Mutations in a minibinder against [ribosomal protein bS18]-alanine N-acetyltransferase

The target was [ribosomal protein bS18]-alanine N-acetyltransferase from a Gammaproteobacteria bacterium.

Target sequence: MAADPSLGAIRFRAMGGLDLDTVVKIETESYEFPWLRRTFEDCLTASYECWIGELLGREERDEIIGHGILNVSADEAHLLNICVKKQSQGRGFGRDIVGYLIDRAKAKRAQTMFLEVRPSNAIARELYDSVGFRQIGIRKGYYPALEGREDGLVLALSLDGE

Starting binder sequence: SKELEKALKKEEKMLKRVIESIYQENGKAKKLLEDFKKEAKNAKTNKELRKVLMKYAKKVMEFVDKEGGGLTVYYYFARDIYRAAKKYE

Computed backbone of the complex, before any changes:
């Protein structure tokens, strides 16, 4: 065990309305085409799986470092939004958030998780591949881009485990 | 029943918000919003409102499919509304 296992550990908690100023800030700083604040509000109202990742801080100061939004309906889950604060990227937190959302999907008895990802997002693609997502399709021109549009890769992960 | 009416009104409010959000995102869907509001207002029974919700949730899903990404979350909101309305008789 490390000297203090809580240092640098990510804790997950339900997103609430009071988190939205920070969530929107992180989202806007990380994406060229961020979700609207209203979109996060609607996820909360619809009782989607809306989660905050926090680093346990020294001196009682926790830090929100990312968020994840999951829809679970029937036996399907959809990873709709995931974001790690720019200053915290490259430290494995994206994997931690994906792993937590997978755990949530399994807890709700989903059998398959789906997501879309930009081909140009090599870091996310490597993460999803390492977790076991496989590509099942392409949506042409799916994402907006500064000049034209970018395809969206459709990935799936089987959650059926013994 | 009163519980069914309440549930359908909740879905109506959500679908209205979804269409409003699409309009805010790209300036499209104004007519879809106006048509939905008119038909929902004119629905006099739970059965009629359920049908209006299923109709317009499907129209939203089709709209998002044609207009592409960036609107994907709205597709899933609409799909959930469609499924909820279909589940009620």

All structures and effects here were computed, not measured, with each effect resting on a model's rating of the predicted interface.

1. Y76K, in binder helix 4, left the modelled interface about level with the starting design, which remained the parent. Tyr76 had hydrogen-bonded to target His78 and rested against His78 and Leu80. Lysine kept the His78 interactions and exchanged Leu80 for target Tyr48, suggesting that an aromatic ring was dispensable here.

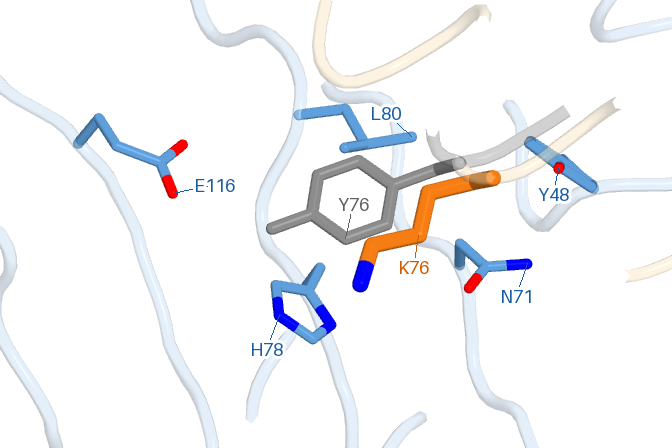
Y76K near target Tyr48, His78 and Leu80, with the old side chain gray, the new one orange and target residues blue. Only one of the repeated predictions is pictured each time, with dashes for its possible hydrogen bonds; the text goes by what most predictions agree on, which may be fewer bonds.

2. V73Y, also in helix 4, was disfavored by the calculation and dropped. Val73 had nestled against target Trp35 and Thr39. The tyrosine could not be placed reliably, so the idea that its ring was too large for this space remained an inference.

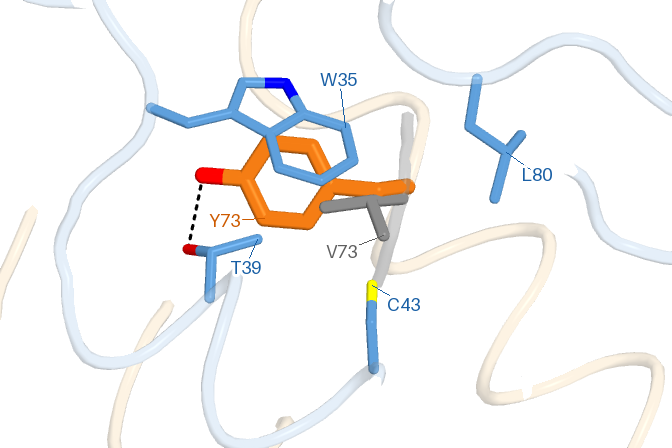
V73Y with target Trp35, Thr39, Cys43 and Leu80.

3. With F77D in helix 4, the modelled interface deteriorated sharply, and the parent was kept. Phe77 had lain against target Asp42, Cys43 and Tyr48, while the mutant gave no dependable arrangement. Aspartate probably both removed nonpolar packing and brought a negative charge close to target Asp42.

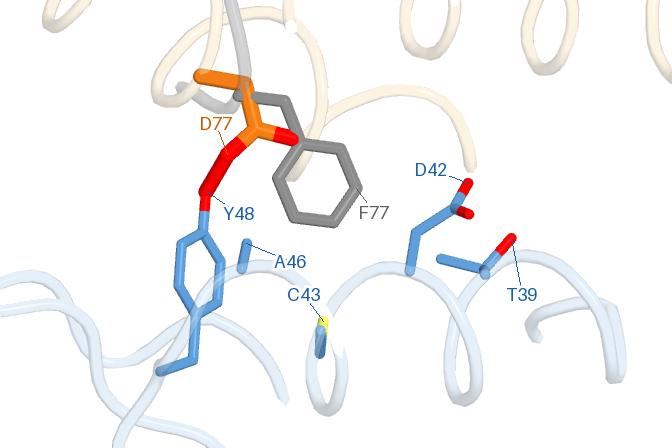
F77D beside target Asp42, Cys43 and Tyr48.

4. Q24Y, in helix 1, was neither favored nor disfavored and was not retained. Gln24 had leaned on target Leu36, whereas tyrosine only grazed target Arg38. The glutamine's packing therefore seemed to contribute little.

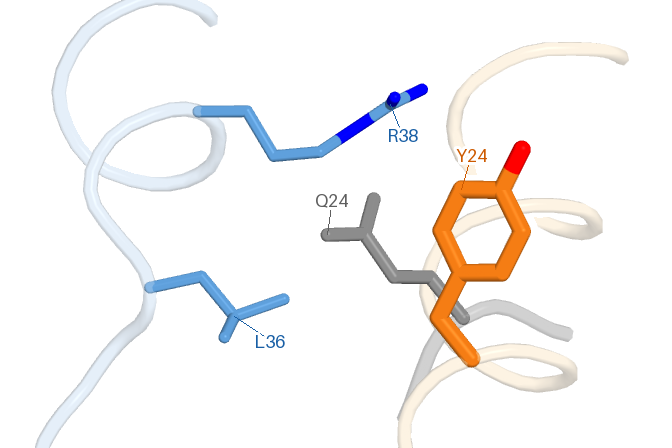
Q24Y with target Leu36 and Arg38.

5. The calculation strongly disfavored V73W in helix 4, so valine stayed. Its contacts with target Trp35 and Thr39 gave way to an uncertain placement. Tryptophan fared worse than the smaller tyrosine had, consistent with a site that had room only for a compact side chain.

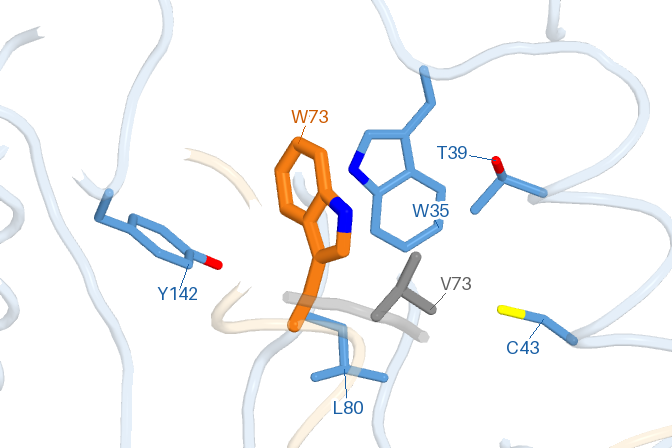
V73W among target Trp35, Thr39, Leu80 and Tyr142.

6. N42K, in helix 2, improved the modelled interface, and this mutant became the parent. Neither residue touched the target consistently. Elsewhere, binder Ser21 and Tyr74 gained hydrogen bonds to target Asp42, and binder Met14 reached target Ala46, while binder Gln24 and Val73 lost their packing against target Leu36 and Thr39, respectively. The contacts did not reveal how the lysine produced the gain.

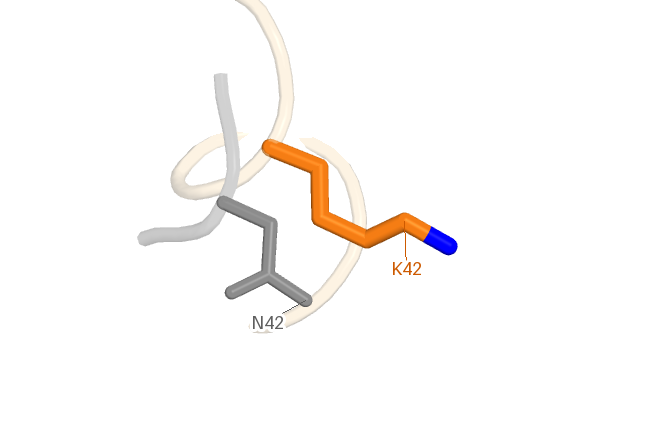
N42K, with no target residue near enough to be drawn.

7. The modelled interface deteriorated greatly with S21Y in helix 1, and the mutation was discarded. Ser21 had hydrogen-bonded to both Arg38 and Asp42 of the target, but tyrosine merely lay against Arg38. Salt bridges from binder Arg17 to target Glu41 and from binder Glu20 to target Arg38 also vanished. Despite a few new contacts elsewhere, the bulky ring apparently disrupted a polar network that a small hydroxyl side chain fitted.

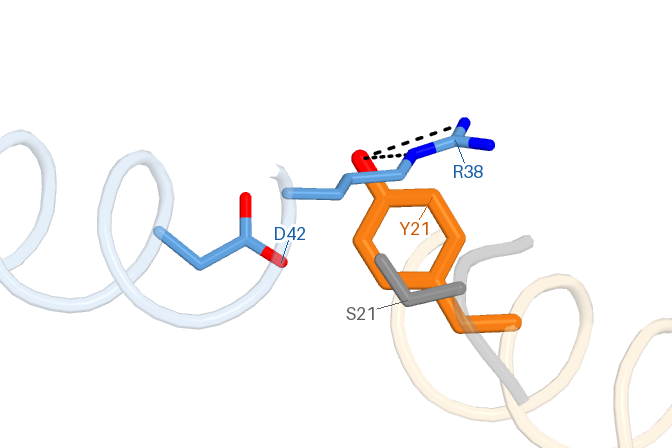
S21Y beside target Arg38 and Asp42.

8. F77M, in helix 4, was favored by the calculation and carried forward. Like phenylalanine, methionine lay against target Asp42, Cys43 and Tyr48. It gave up target Ala46, and its backbone formed a hydrogen bond to Tyr48. A flexible, unbranched chain may have followed this surface better than a rigid ring while remaining nonpolar.

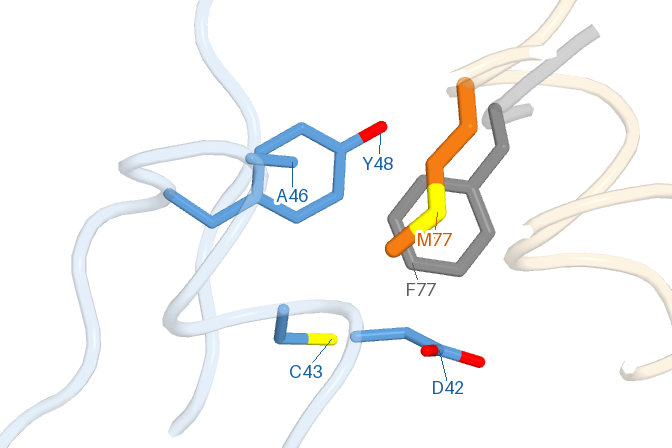
F77M with target Asp42, Cys43, Ala46 and Tyr48.

9. A mutant combining E20M in helix 1 with Y74V, Y76R and R79W in helix 4 was strongly disfavored and set aside. In the parent, Glu20 and Arg79 had formed salt bridges with target Arg38 and Glu76, respectively. Binder Tyr74 had hydrogen-bonded to target Thr39 and Asp42, and binder Tyr76 to target His78. None of the replacements could be positioned with confidence. Removing several polar interactions at once was a plausible cause, but no single mutation could be blamed.

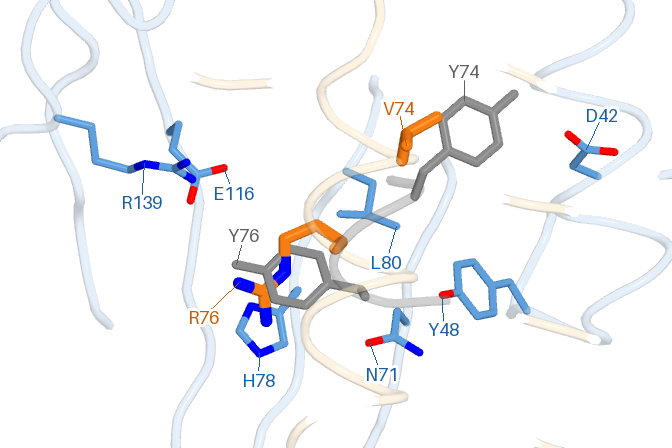
Y76R and Y74V near target Asp42, His78 and Leu80.

10. Q24E, in helix 1, made no appreciable difference to the modelled interface, and the parent stood. A hydrogen bond to target Arg38 became a salt bridge. Binder Glu20 already paired with that arginine, which may explain why a second carboxylate added little.

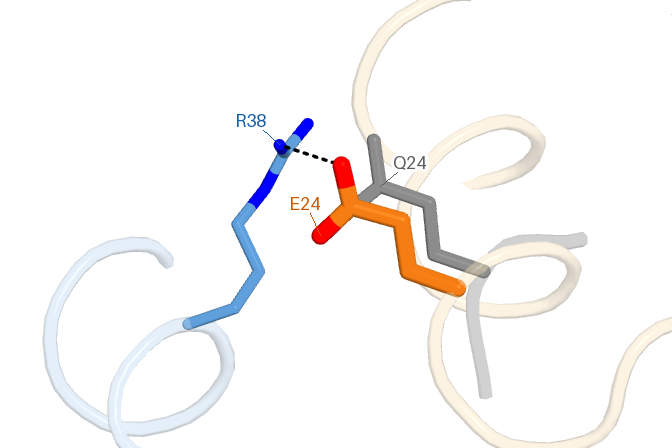
Q24E beside target Arg38.

11. E25Y in helix 1, G27P in helix 2, and Y76V and D80N in helix 4 together improved the modelled interface, and all four passed into the parent. Glu25 had rested on target Leu36; tyrosine kept that contact and added hydrogen bonds to the Leu36 backbone and target Thr39. Binder position 27 made no lasting target contact before or after. Val76 sat against target Asn71 and His78, giving up the tyrosine's hydrogen bond and its contact with target Leu80. Asn80 preserved the aspartate's hydrogen bonds to target Asn71 and Ser73 without its charge. In addition, the backbones of binder Gly70 and Leu71 gained hydrogen bonds to target Tyr142, and binder Thr72 gained one to target Glu116. The wider polar network may have helped, but the credit belonged to the set as a whole.

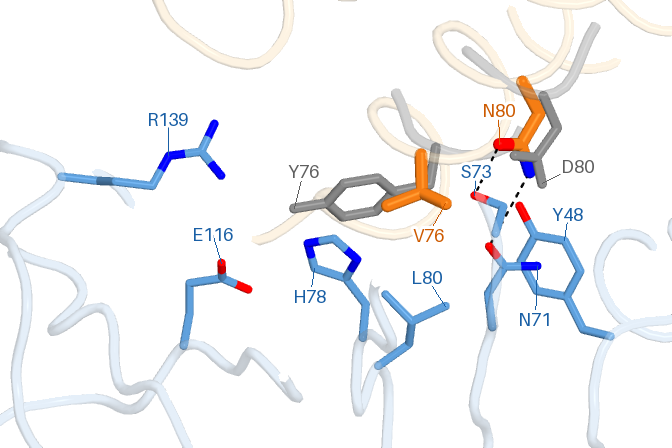
Y76V and D80N with target Asn71, Ser73 and His78.

12. The calculation was indifferent to E67Q in helix 3, which was not adopted. The Glu67 backbone had hydrogen-bonded to target Arg149, which glutamine only brushed. Binder Leu71 also lost its backbone bond to target Tyr142, so neither interaction appeared essential.

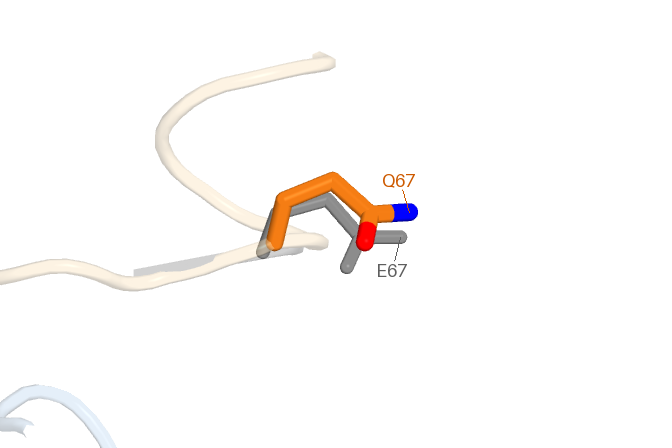
E67Q, with no target residue within drawing range.

13. M77V, in helix 4, made the modelled interface deteriorate, and methionine was retained. Valine kept the packing and backbone hydrogen bond with target Tyr48 but no longer reached target Asp42 or Cys43. Nonpolar character alone seemed insufficient, as the side chain probably also needed the length to span this patch.

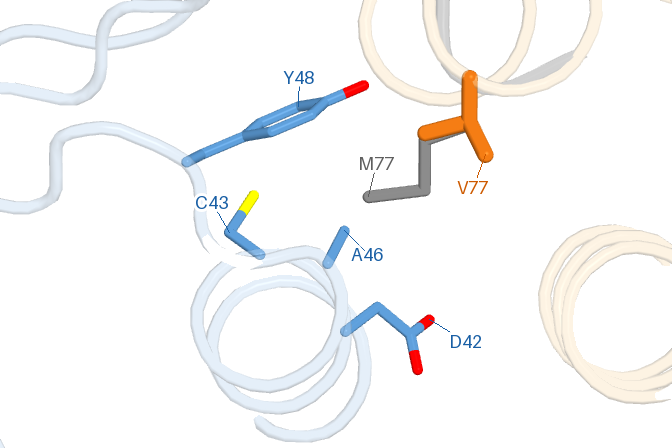
M77V near target Asp42, Cys43 and Tyr48.

14. R17K in helix 1, L71Y in the loop before helix 4, and M77R and R79Q within that helix were heavily disfavored as a group, leaving the parent unchanged. Lys17 and Gln79 lost the arginines' salt bridges to target Asp42 and Glu76, respectively. Tyr71 only skimmed target Tyr142, where leucine had made a backbone hydrogen bond. Arg77 gained a salt bridge to target Asp42 but lost Cys43, and binder Tyr74 stopped packing against Asp42. The new charge pair apparently could not offset the losses, although the individual effects were not separable.

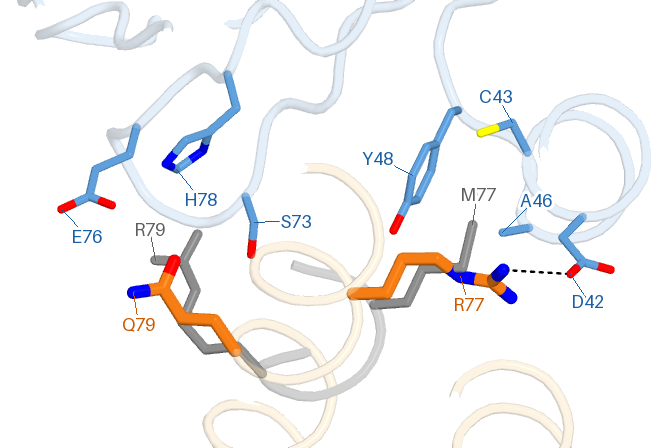
M77R and R79Q with target Asp42, Tyr48, Glu76 and His78.

15. With E20G in helix 1, the modelled interface held steady, and the parent kept its glutamate. Glycine gave up the salt bridge to target Arg38, while binder Arg17 traded its packing against that residue for a backbone hydrogen bond. The salt bridge thus looked expendable, or was compensated by this shift.

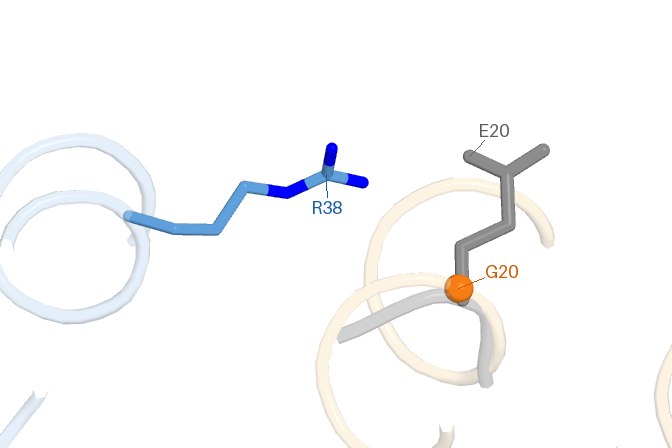
E20G next to target Arg38.

16. The combination of E20D in helix 1, G70V and L71V in the loop, and N80E in helix 4 was disfavored and not carried forward. Asp20 maintained the salt bridge to target Arg38, but both loop positions lost their backbone hydrogen bonds to target Tyr142. Glu80, longer than asparagine and charged, no longer hydrogen-bonded to target Asn71 and Ser73, and binder Val73 slipped away from target Thr39. The lost hydrogen bonds offered a possible explanation without singling out a mutation.

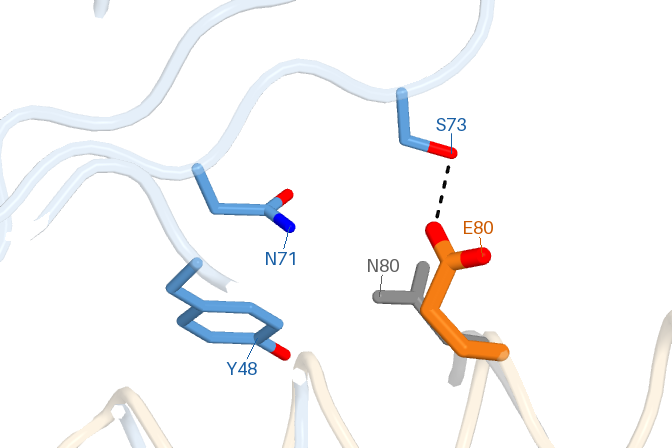
N80E near target Tyr48, Asn71 and Ser73.

17. On its own, the loop mutation G70V left the modelled interface essentially on a par with the parent, which was retained. Valine exchanged glycine's backbone hydrogen bond with target Tyr142 for packing against target Phe33 and Trp35. Binder Leu71 lost its bond to Tyr142, and binder Thr72 lost contact with target Glu116. New nonpolar packing may have balanced these losses. G70V alone therefore did not account for the previous mutant's decline.

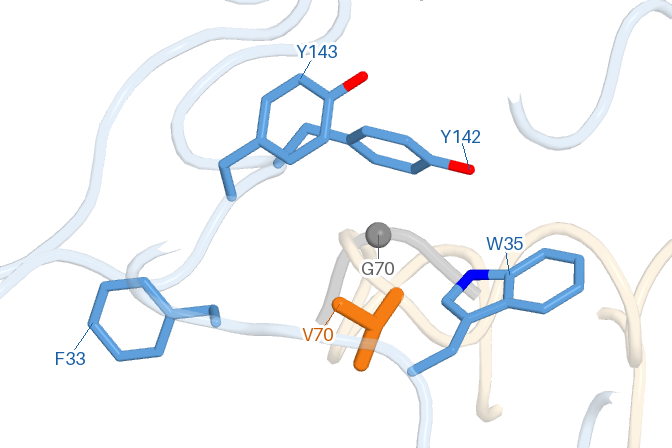
G70V among target Phe33, Trp35, Tyr142 and Tyr143.

The best design was mutant 11, which carried E25Y, G27P, N42K, Y76V, F77M and D80N. The calculation strongly favored it over the starting design, and its interface was predicted with confidence.

Final binder sequence: SKELEKALKKEEKMLKRVIESIYQYNPKAKKLLEDFKKEAKKAKTNKELRKVLMKYAKKVMEFVDKEGGGLTVYYVMARNIYRAAKKYE

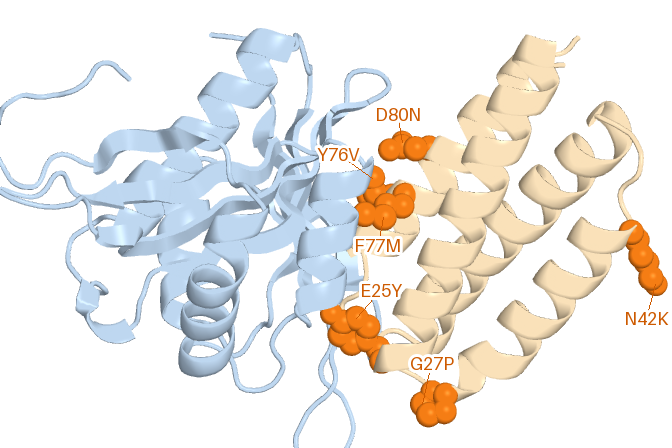
The final complex, with the target pale blue, the binder pale orange and side chains that differ from the start as orange spheres.

The predictions favored a binder that met this target through helix 4, the preceding loop and helix 1. The clearest preferences were for a long, flexible, nonpolar methionine at binder position 77 against target Asp42, Cys43 and Tyr48; a compact valine at 73 against target Trp35 and Thr39; and a small, hydrogen-bonding serine at 21 bridging target Arg38 and Asp42. Lysine at binder position 42 was also favored, for reasons the contacts left unclear.

Other preferences rested only on combined mutations. These were arginines at binder positions 17 and 79 facing target Asp42 and Glu76, tyrosines at 25 and 74 hydrogen-bonding around target Thr39, and asparagine at 80 beside target Asn71 and Ser73. The binder loop met target Tyr142 through backbone hydrogen bonds, some of which were replaceable, and binder positions 20, 24, 67, 70 and 76 tolerated the single mutations tried. The predictions argued against aromatic bulk at 21 or 73, against aspartate or a short branched side chain at 77, and against removing several polar contacts across the helices at once.